Client: What is the target?

Consultant: A helicase C-terminal domain-containing protein from Gammaproteobacteria, possibly just one domain of it. The site spans helices, strands and the C-terminal tail. Every structure and outcome here is a computed prediction, with no binding measurements behind it.

Client: The target sequence is MNLASQWTQDPAHVEIEVTVENQADIDQRVYMVSDDDKQRLLVNLLQQESFERVMVFGNRRDLVRKLDDVLKKAGVSVAMLSGDVPQNQRIKTLESFREGEIQVLVATDVAGRGIHIEDVSHVINYTLPEDPEDYVHRIGRTGRAGAKGVSISFVGEEDAFSLPEIERYINDKLPCVHPPEGML

The starting nanobody, numbered sequentially rather than by an antibody scheme, is QVQLQESGGGLVQAGGSLRLSCAASRSLSDDFAMNWYRQPPGMQRELVATILSTGSTFYADSVKGRFTISRDRARNTVYLQMNSLKPEDTGVYYCNAYERNRDGDGSKHYWGQGTQVTVSS

The two are predicted to dock like this:
Amino acid sequence: MNLASQWTQDPAHVEIEVTVENQADIDQRVYMVSDDDKQRLLVNLLQQESFERVMVFGNRRDLVRKLDDVLKKAGVSVAMLSGDVPQNQRIKTLESFREGEIQVLVATDVAGRGIHIEDVSHVINYTLPEDPEDYVHRIGRTGRAGAKGVSISFVGEEDAFSLPEIERYINDKLPCVHPPEGML
Amino acid sequence: QVQLQESGGGLVQAGGSLRLSCAASRSLSDDFAMNWYRQPPGMQRELVATILSTGSTFYADSVKGRFTISRDRARNTVYLQMNSLKPEDTGVYYCNAYERNRDGDGSKHYWGQGTQVTVSS
Repeated sequence: MNLASQWTQDPAHVEIEVTVENQADIDQRVYMVSDDDKQRLLVNLLQQESFERVMVFGNRRDLVRKLDDVLKKAGVSVAMLSGDVPQNQRIKTLESFREGEIQVLVATDVAGRGIHIEDVSHVINYTLPEDPEDYVHRIGRTGRAGAKGVSISFVGEEDAFSLPEIERYINDKLPCVHPPEGML
Repeated sequence: QVQLQESGGGLVQAGGSLRLSCAASRSLSDDFAMNWYRQPPGMQRELVATILSTGSTFYADSVKGRFTISRDRARNTVYLQMNSLKPEDTGVYYCNAYERNRDGDGSKHYWGQGTQVTVSS
């Protein structure tokens, strides 16, 4: 009886509470947008001046390369974070991002691991990750050291398959809204 | 392939209700999400509601609490129950079936022809 009443404090619950606390420092916005409209939404959002230091996450390297190319052609100061880039160039890219010379980094979860990038103004999930732990790791890059952060997720037809698992993991609902007027 | 036929649109006064139907030409596997989109006059088409084979549903915030997506597996039909309608709900409503590719490539959309919903003030 007493042991059963204490199961609310199991290790998984404790990790979720820490995760929820980090989320409390982060404004988690979710835009309901068809997969075909995501590229236009991303380009238009990144034209706003409030998007000063942004990490954009995609699930695969080919998507990340496509977004890097699209954003460069749209005049956005962007770099890709990839394992194919020599170590010196990765370091230079990260320093440029920290100093504000590069506005946007586009990365996969794998390429972002082991990199100490914190206090970005926005995290954008162009696609939701299949693993809910990666969602928390992605959004944790904004809103640290007491600064209010912003996370924006694009939820299209494919992401509908991932969203329930993420909501279950964070123990919260992520209400979907339409993107701001004029962004599509 | 998959053919979708919408029905149930029409003219209704603000505060009224409509029920849209979307009949699919065949049963659809668990790799399909069924969606309702709408296109307001002079605006881009927007995603309104989604239902998965598991029964999980998702709604745009502008319709949450007022619209309900559901399905009848025996009839291969998906419904959108629209209550407390507002003039801003006016538009052409499209049924959509989205077939995921588990690798994320080769995903496909199948569209109906659309049904007009007009909400007068």

The binder's Asp31, in CDR1, grazes the target's Phe161. Does D31N weaken or strengthen the association?

Consultant: It is predicted to strengthen it, and is kept. Asn31 still only grazes Phe161, while the binder's Gln44 gains a hydrogen bond to the target's Arg40. Shedding negative charge may suit this acidic site.

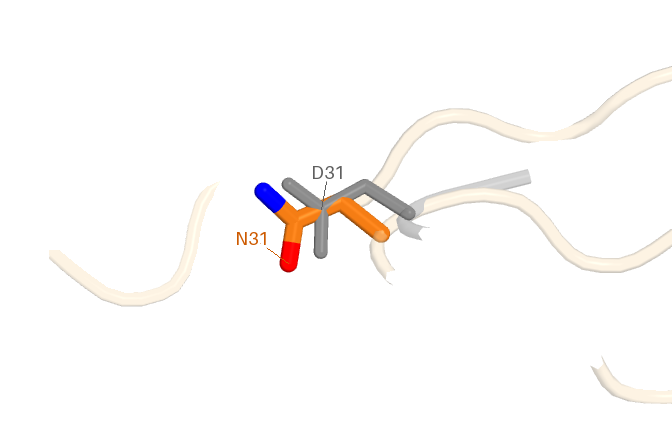
D31N, with the old side chain gray and the new one orange; target residues, blue in close-ups, are too distant to appear. Throughout, dashed lines are the polar contacts of just the one model drawn; only those that persist from model to model count as bonds in the text.

Client: Leu52, in CDR2, rests on the target's Ala160 and Phe161. How does L52F affect binding strength?

Consultant: Predicted strength falls sharply against the best design so far. The mutant has no reliable placement, perhaps because the ring is too bulky.

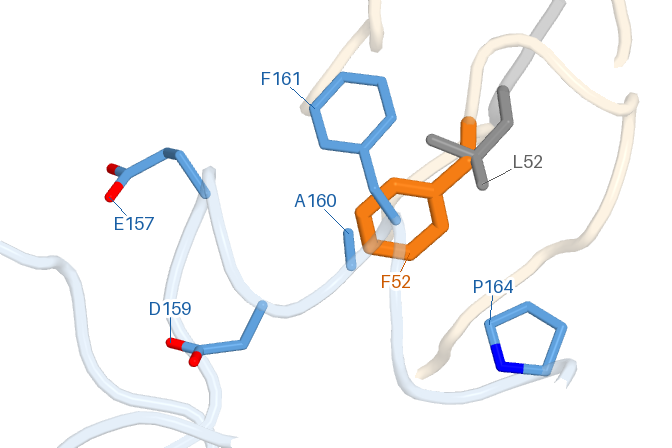
L52F laid onto the earlier pose, near the target's Ala160, Phe161 and Pro164.

Client: Would the binder do better or worse with L52N at that same contact?

Consultant: Neither, it is expected to be similar, so Leu52 stays. Asn52 loses Phe161 but touches Ala160 and hydrogen-bonds to its backbone, which may compensate. Gln44's bond to Arg40 disappears.

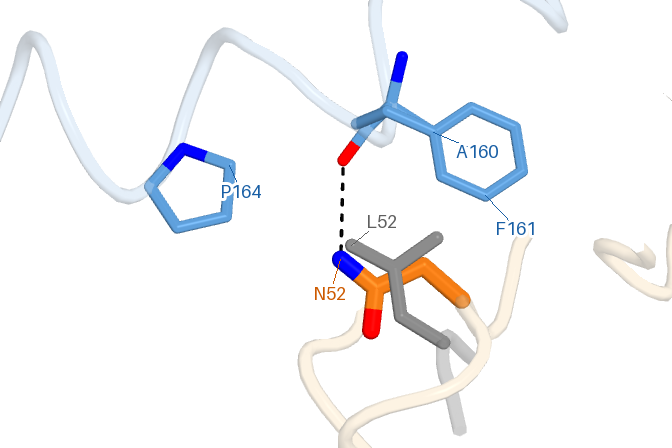
L52N with the target's Ala160, Phe161 and Pro164.

Client: Any benefit from L52Q with Y59F? Besides Leu52's contacts, Tyr59 brushes the target's Met32 and Cys176.

Consultant: None, the pair is a large predicted liability, with no dependable binding arrangement. Glutamine may be too long for a spot that accepts leucine and asparagine, but Y59F could also be responsible.

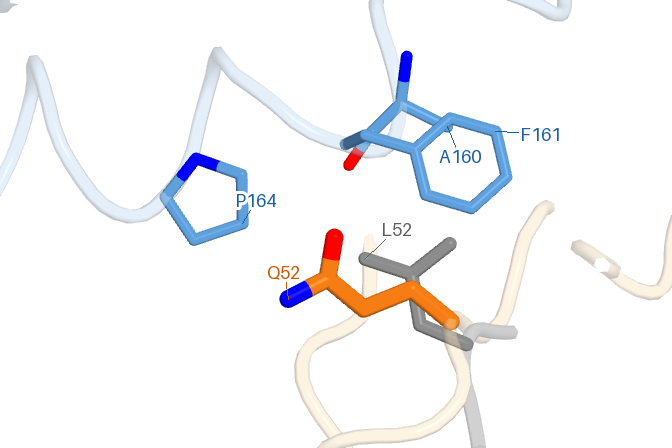
L52Q with the target's Ala160, Phe161 and Pro164.

Client: Arg100, in CDR3, lies against the target's Glu158 and Phe161, forming a salt bridge with the glutamate. Does R100Y weaken or strengthen the association?

Consultant: It weakens it greatly in the prediction, leaving the pose uncertain. Tyrosine probably cannot replace a flexible, positively charged side chain beside Glu158.

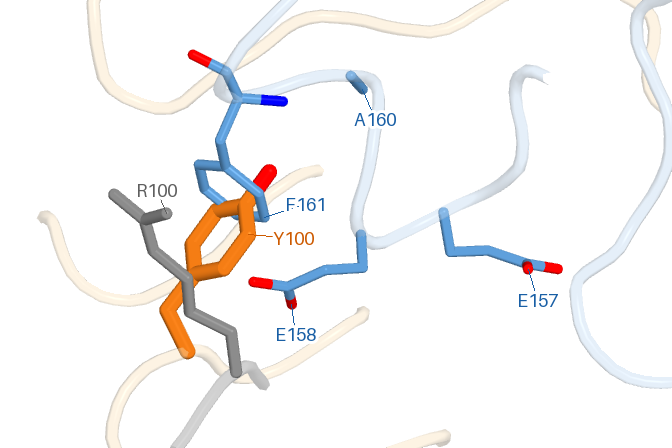
R100Y laid onto the earlier pose, near the target's Glu158 and Phe161.

Client: Phe58, in CDR2, contacts the target's Met32, Ala160 and Leu163, and Asp105, in CDR3, sits near the target's like-charged Asp62. What is the impact of F58Y with D105E?

Consultant: Predicted strength is essentially unaffected, and neither is kept. Tyr58 lies on Leu163 and Pro164, Glu105 has no lasting contact, and Gln44 reaches the target's Leu184. Both edits are conservative, which may explain the tie.

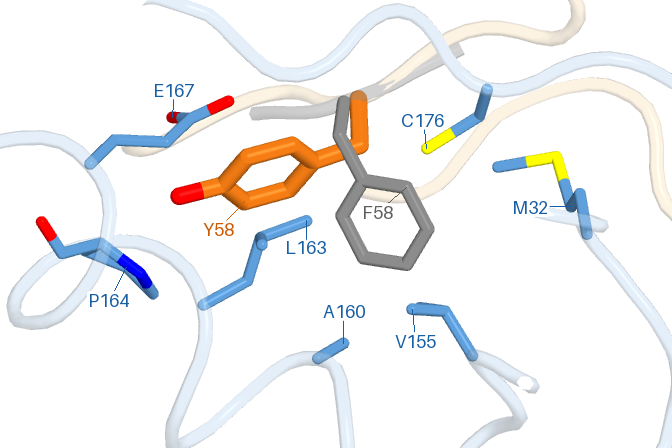
F58Y with the target's Met32, Ala160, Leu163 and Pro164.

Client: Ala33, in CDR1, sits against the target's Phe161. Better or worse after A33F?

Consultant: Much worse, the prediction suggests, with no trustworthy pose. A space that fits a methyl group probably has no room for a ring.

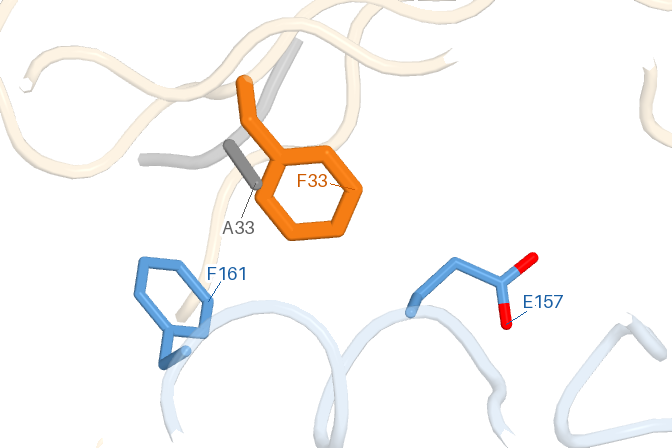
A33F with the target's Glu157 and Phe161.

Client: Ser56, in CDR2, just reaches the target's Pro164. Any benefit from S56G?

Consultant: No predicted benefit, no harm, so serine stays. Gly56 makes no persistent contact, suggesting that the serine contributes little.

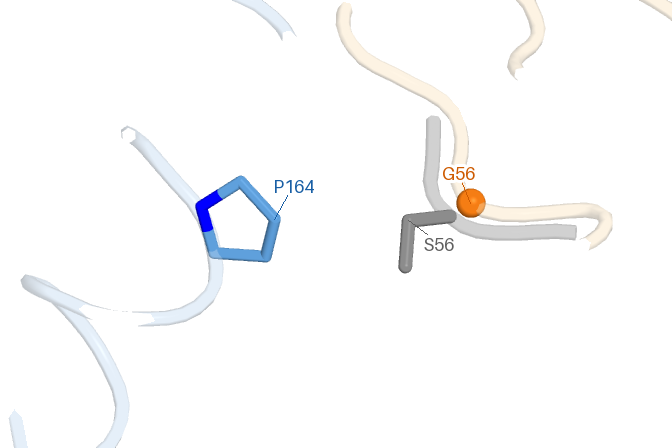
S56G with the target's Pro164.

Client: Take Ser56 again, plus His109, which leans on the target's Glu157 from CDR3. Does S56D with H109R weaken or strengthen the association?

Consultant: It strengthens it greatly in the prediction, and both carry forward. Asp56 meets Pro164 and forms a salt bridge with the target's Arg168, while Arg109 bridges the target's Asp35 and Glu157. Some other contacts shift, including the loss of Arg100's bridge to Glu158. Matching charges at both spots probably helps, though neither edit's share can be separated.

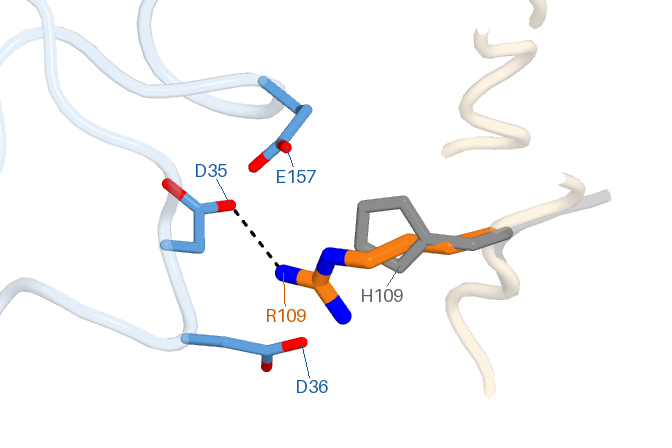
H109R with the target's Asp35, Asp36 and Glu157.

Client: Asp30, in CDR1, skims the target's Phe161. What does D30I do to binding strength?

Consultant: Predicted strength increases, and the edit joins the best design so far. Ile30 has no stable target contact, but Arg100 regains its bridge to Glu158, while Leu52 loses a contact with Pro164. The gain may come from removing another negative charge rather than from isoleucine itself.

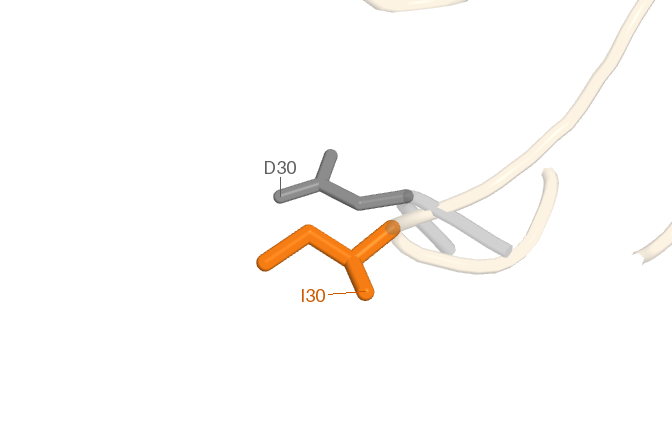
D30I, with no target residue close enough to draw.

Client: Asp56 holds Pro164 and Arg168. Tyr98, in CDR3, lies across the target's Glu157, Glu158 and Phe161, hydrogen-bonding to Glu158. Better or worse after D56N with Y98R?

Consultant: Far worse, by prediction, with no convincing placement. Asparagine gives up the charge facing Arg168 and arginine gives up the ring, so this mutant cannot tell us which matters.

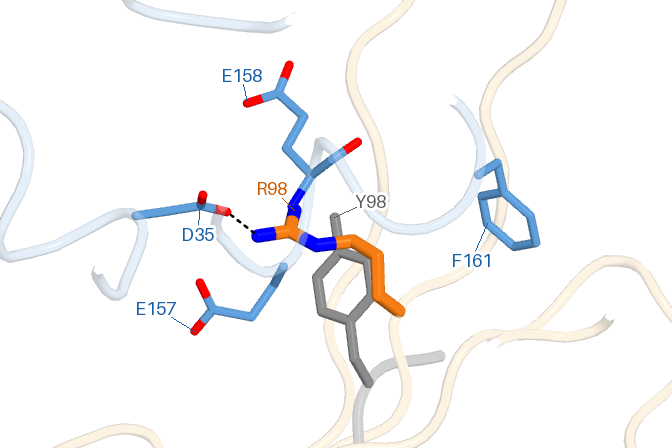
Y98R with the target's Asp35, Glu157, Glu158 and Phe161.

Client: Arg100 pairs with Glu158 and touches Phe161, while the binder's Arg102 pairs with the target's Glu130. Any benefit from R100Y with R102N?

Consultant: None, it is a severe predicted liability, and the pose is unresolved. Both salt-bridging charges are removed, but R100Y alone was similarly damaging, so R102N's effect is unknown.

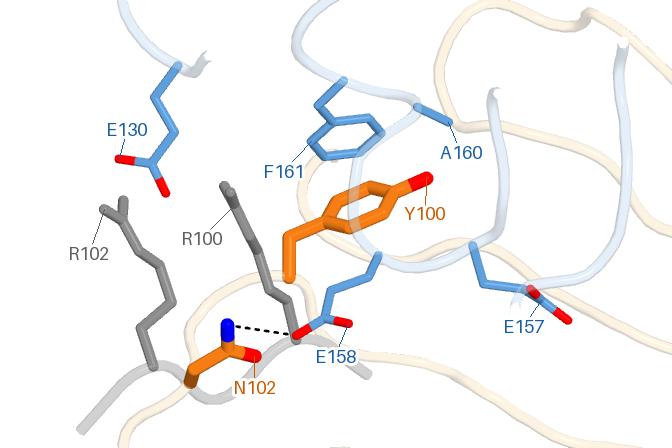
R100Y and R102N with the target's Glu130, Glu158 and Phe161.

Client: Back to Tyr98, on Glu157, Glu158 and Phe161. Does Y98M weaken or strengthen the association?

Consultant: It is predicted to weaken it greatly. Met98 still touches both glutamates but loses Phe161 and the hydrogen bond. Framework contacts rearrange, with the binder's Asp61 losing a hydrogen bond to the target's Cys176, and Asp56 loses its bridge to Arg168. Tyrosine's ring and hydroxyl may hold the whole binder in position.

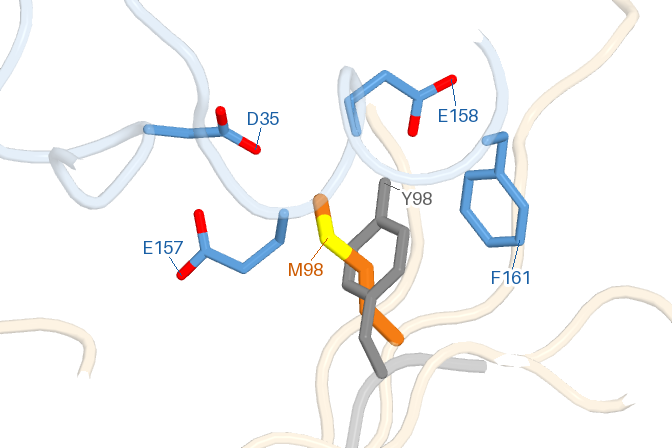
Y98M with the target's Glu157, Glu158 and Phe161.

Client: And what is the impact of Y98R alone, replacing that same tyrosine?

Consultant: Computed binding strength drops steeply, and no clear pose emerges. This edit suffices without D56N. Even among acidic residues, positive charge apparently cannot substitute for tyrosine's fit.

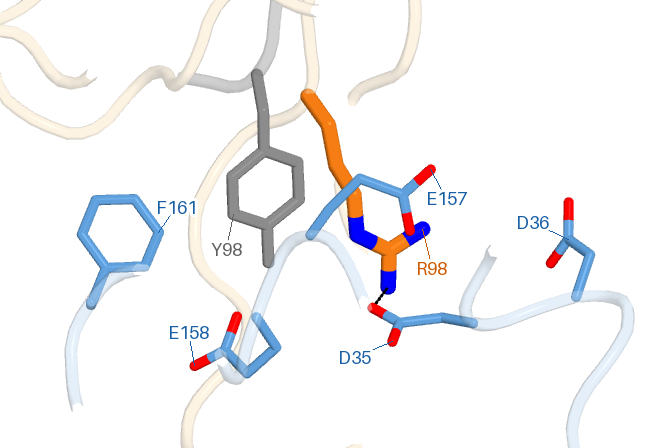
Y98R with the target's Asp35, Glu157, Glu158 and Phe161.

Client: Phe32, in CDR1, has only a glancing contact with the target's Phe161. Better or worse after F32L?

Consultant: Worse, according to the prediction. Leu32 keeps that faint contact, so the interface does not explain the loss. The ring might support the loop's shape.

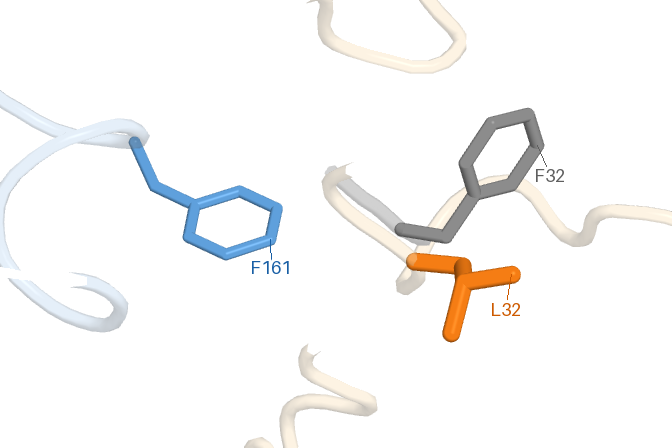
F32L with the target's Phe161.

Client: Phe58 now rests on the target's Ala160, Leu163 and Pro164. Any benefit from F58I?

Consultant: Yes, a predicted benefit, and it is kept. Ile58 touches the same residues, while Gln44 gains contact with the target's Glu181 and hydrogen bonds to the backbone of Pro179 and Pro180. A smaller hydrophobic side chain may let the framework settle against the target's tail.

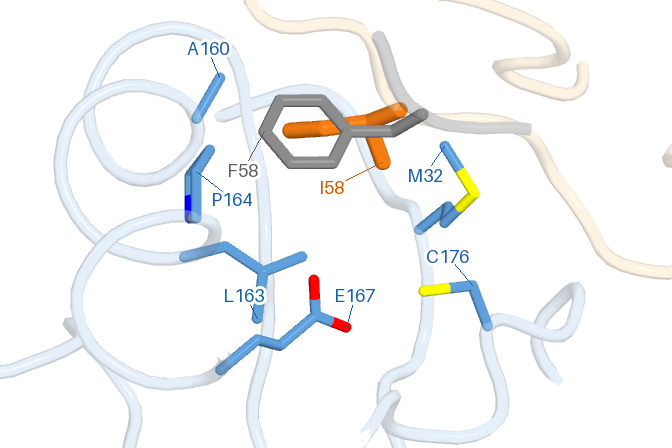
F58I with the target's Ala160, Leu163 and Pro164.

Client: Which design is best overall?

Consultant: The one carrying D30I, D31N, S56D, F58I and H109R. It is predicted to bind far better than the start, with a confidently modelled interface. Its sequence is QVQLQESGGGLVQAGGSLRLSCAASRSLSINFAMNWYRQPPGMQRELVATILSTGDTIYADSVKGRFTISRDRARNTVYLQMNSLKPEDTGVYYCNAYERNRDGDGSKRYWGQGTQVTVSS

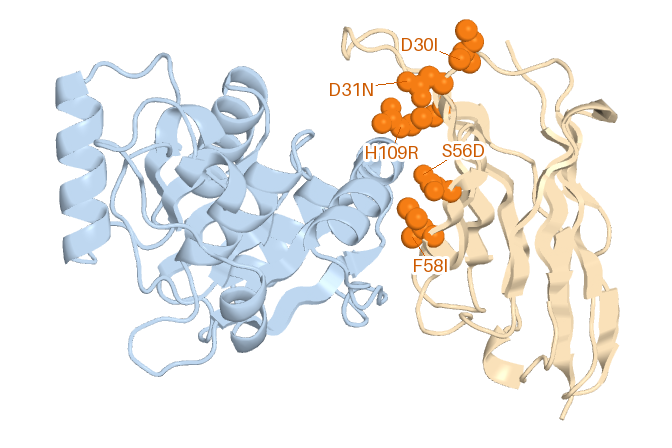
The final complex, target pale blue and binder pale orange, with side chains that differ from the start as orange spheres.

Client: So what does this target want from a binder?

Consultant: The predictions favor surrounding its Phe161 with a small Ala33, a leucine-sized residue at 52, Tyr98 and Arg100. The neighboring Ala160, Leu163 and Pro164 suit a hydrophobic residue at binder position 58, with isoleucine preferred to phenylalanine.

They also favor matched charges: Arg100 facing the target's Glu158 and Glu130, Arg109 facing Asp35 and Glu157, and Asp56 facing Arg168, although Arg109 and Asp56 are supported only as a pair. The framework's Gln44 and Asp61 hydrogen-bond to the target's tail, but no edit tests them directly.

On the binder, the predictions argue against aspartate at 30 and 31, bulky rings at 33 and 52, and giving up Phe32, Tyr98 or Arg100.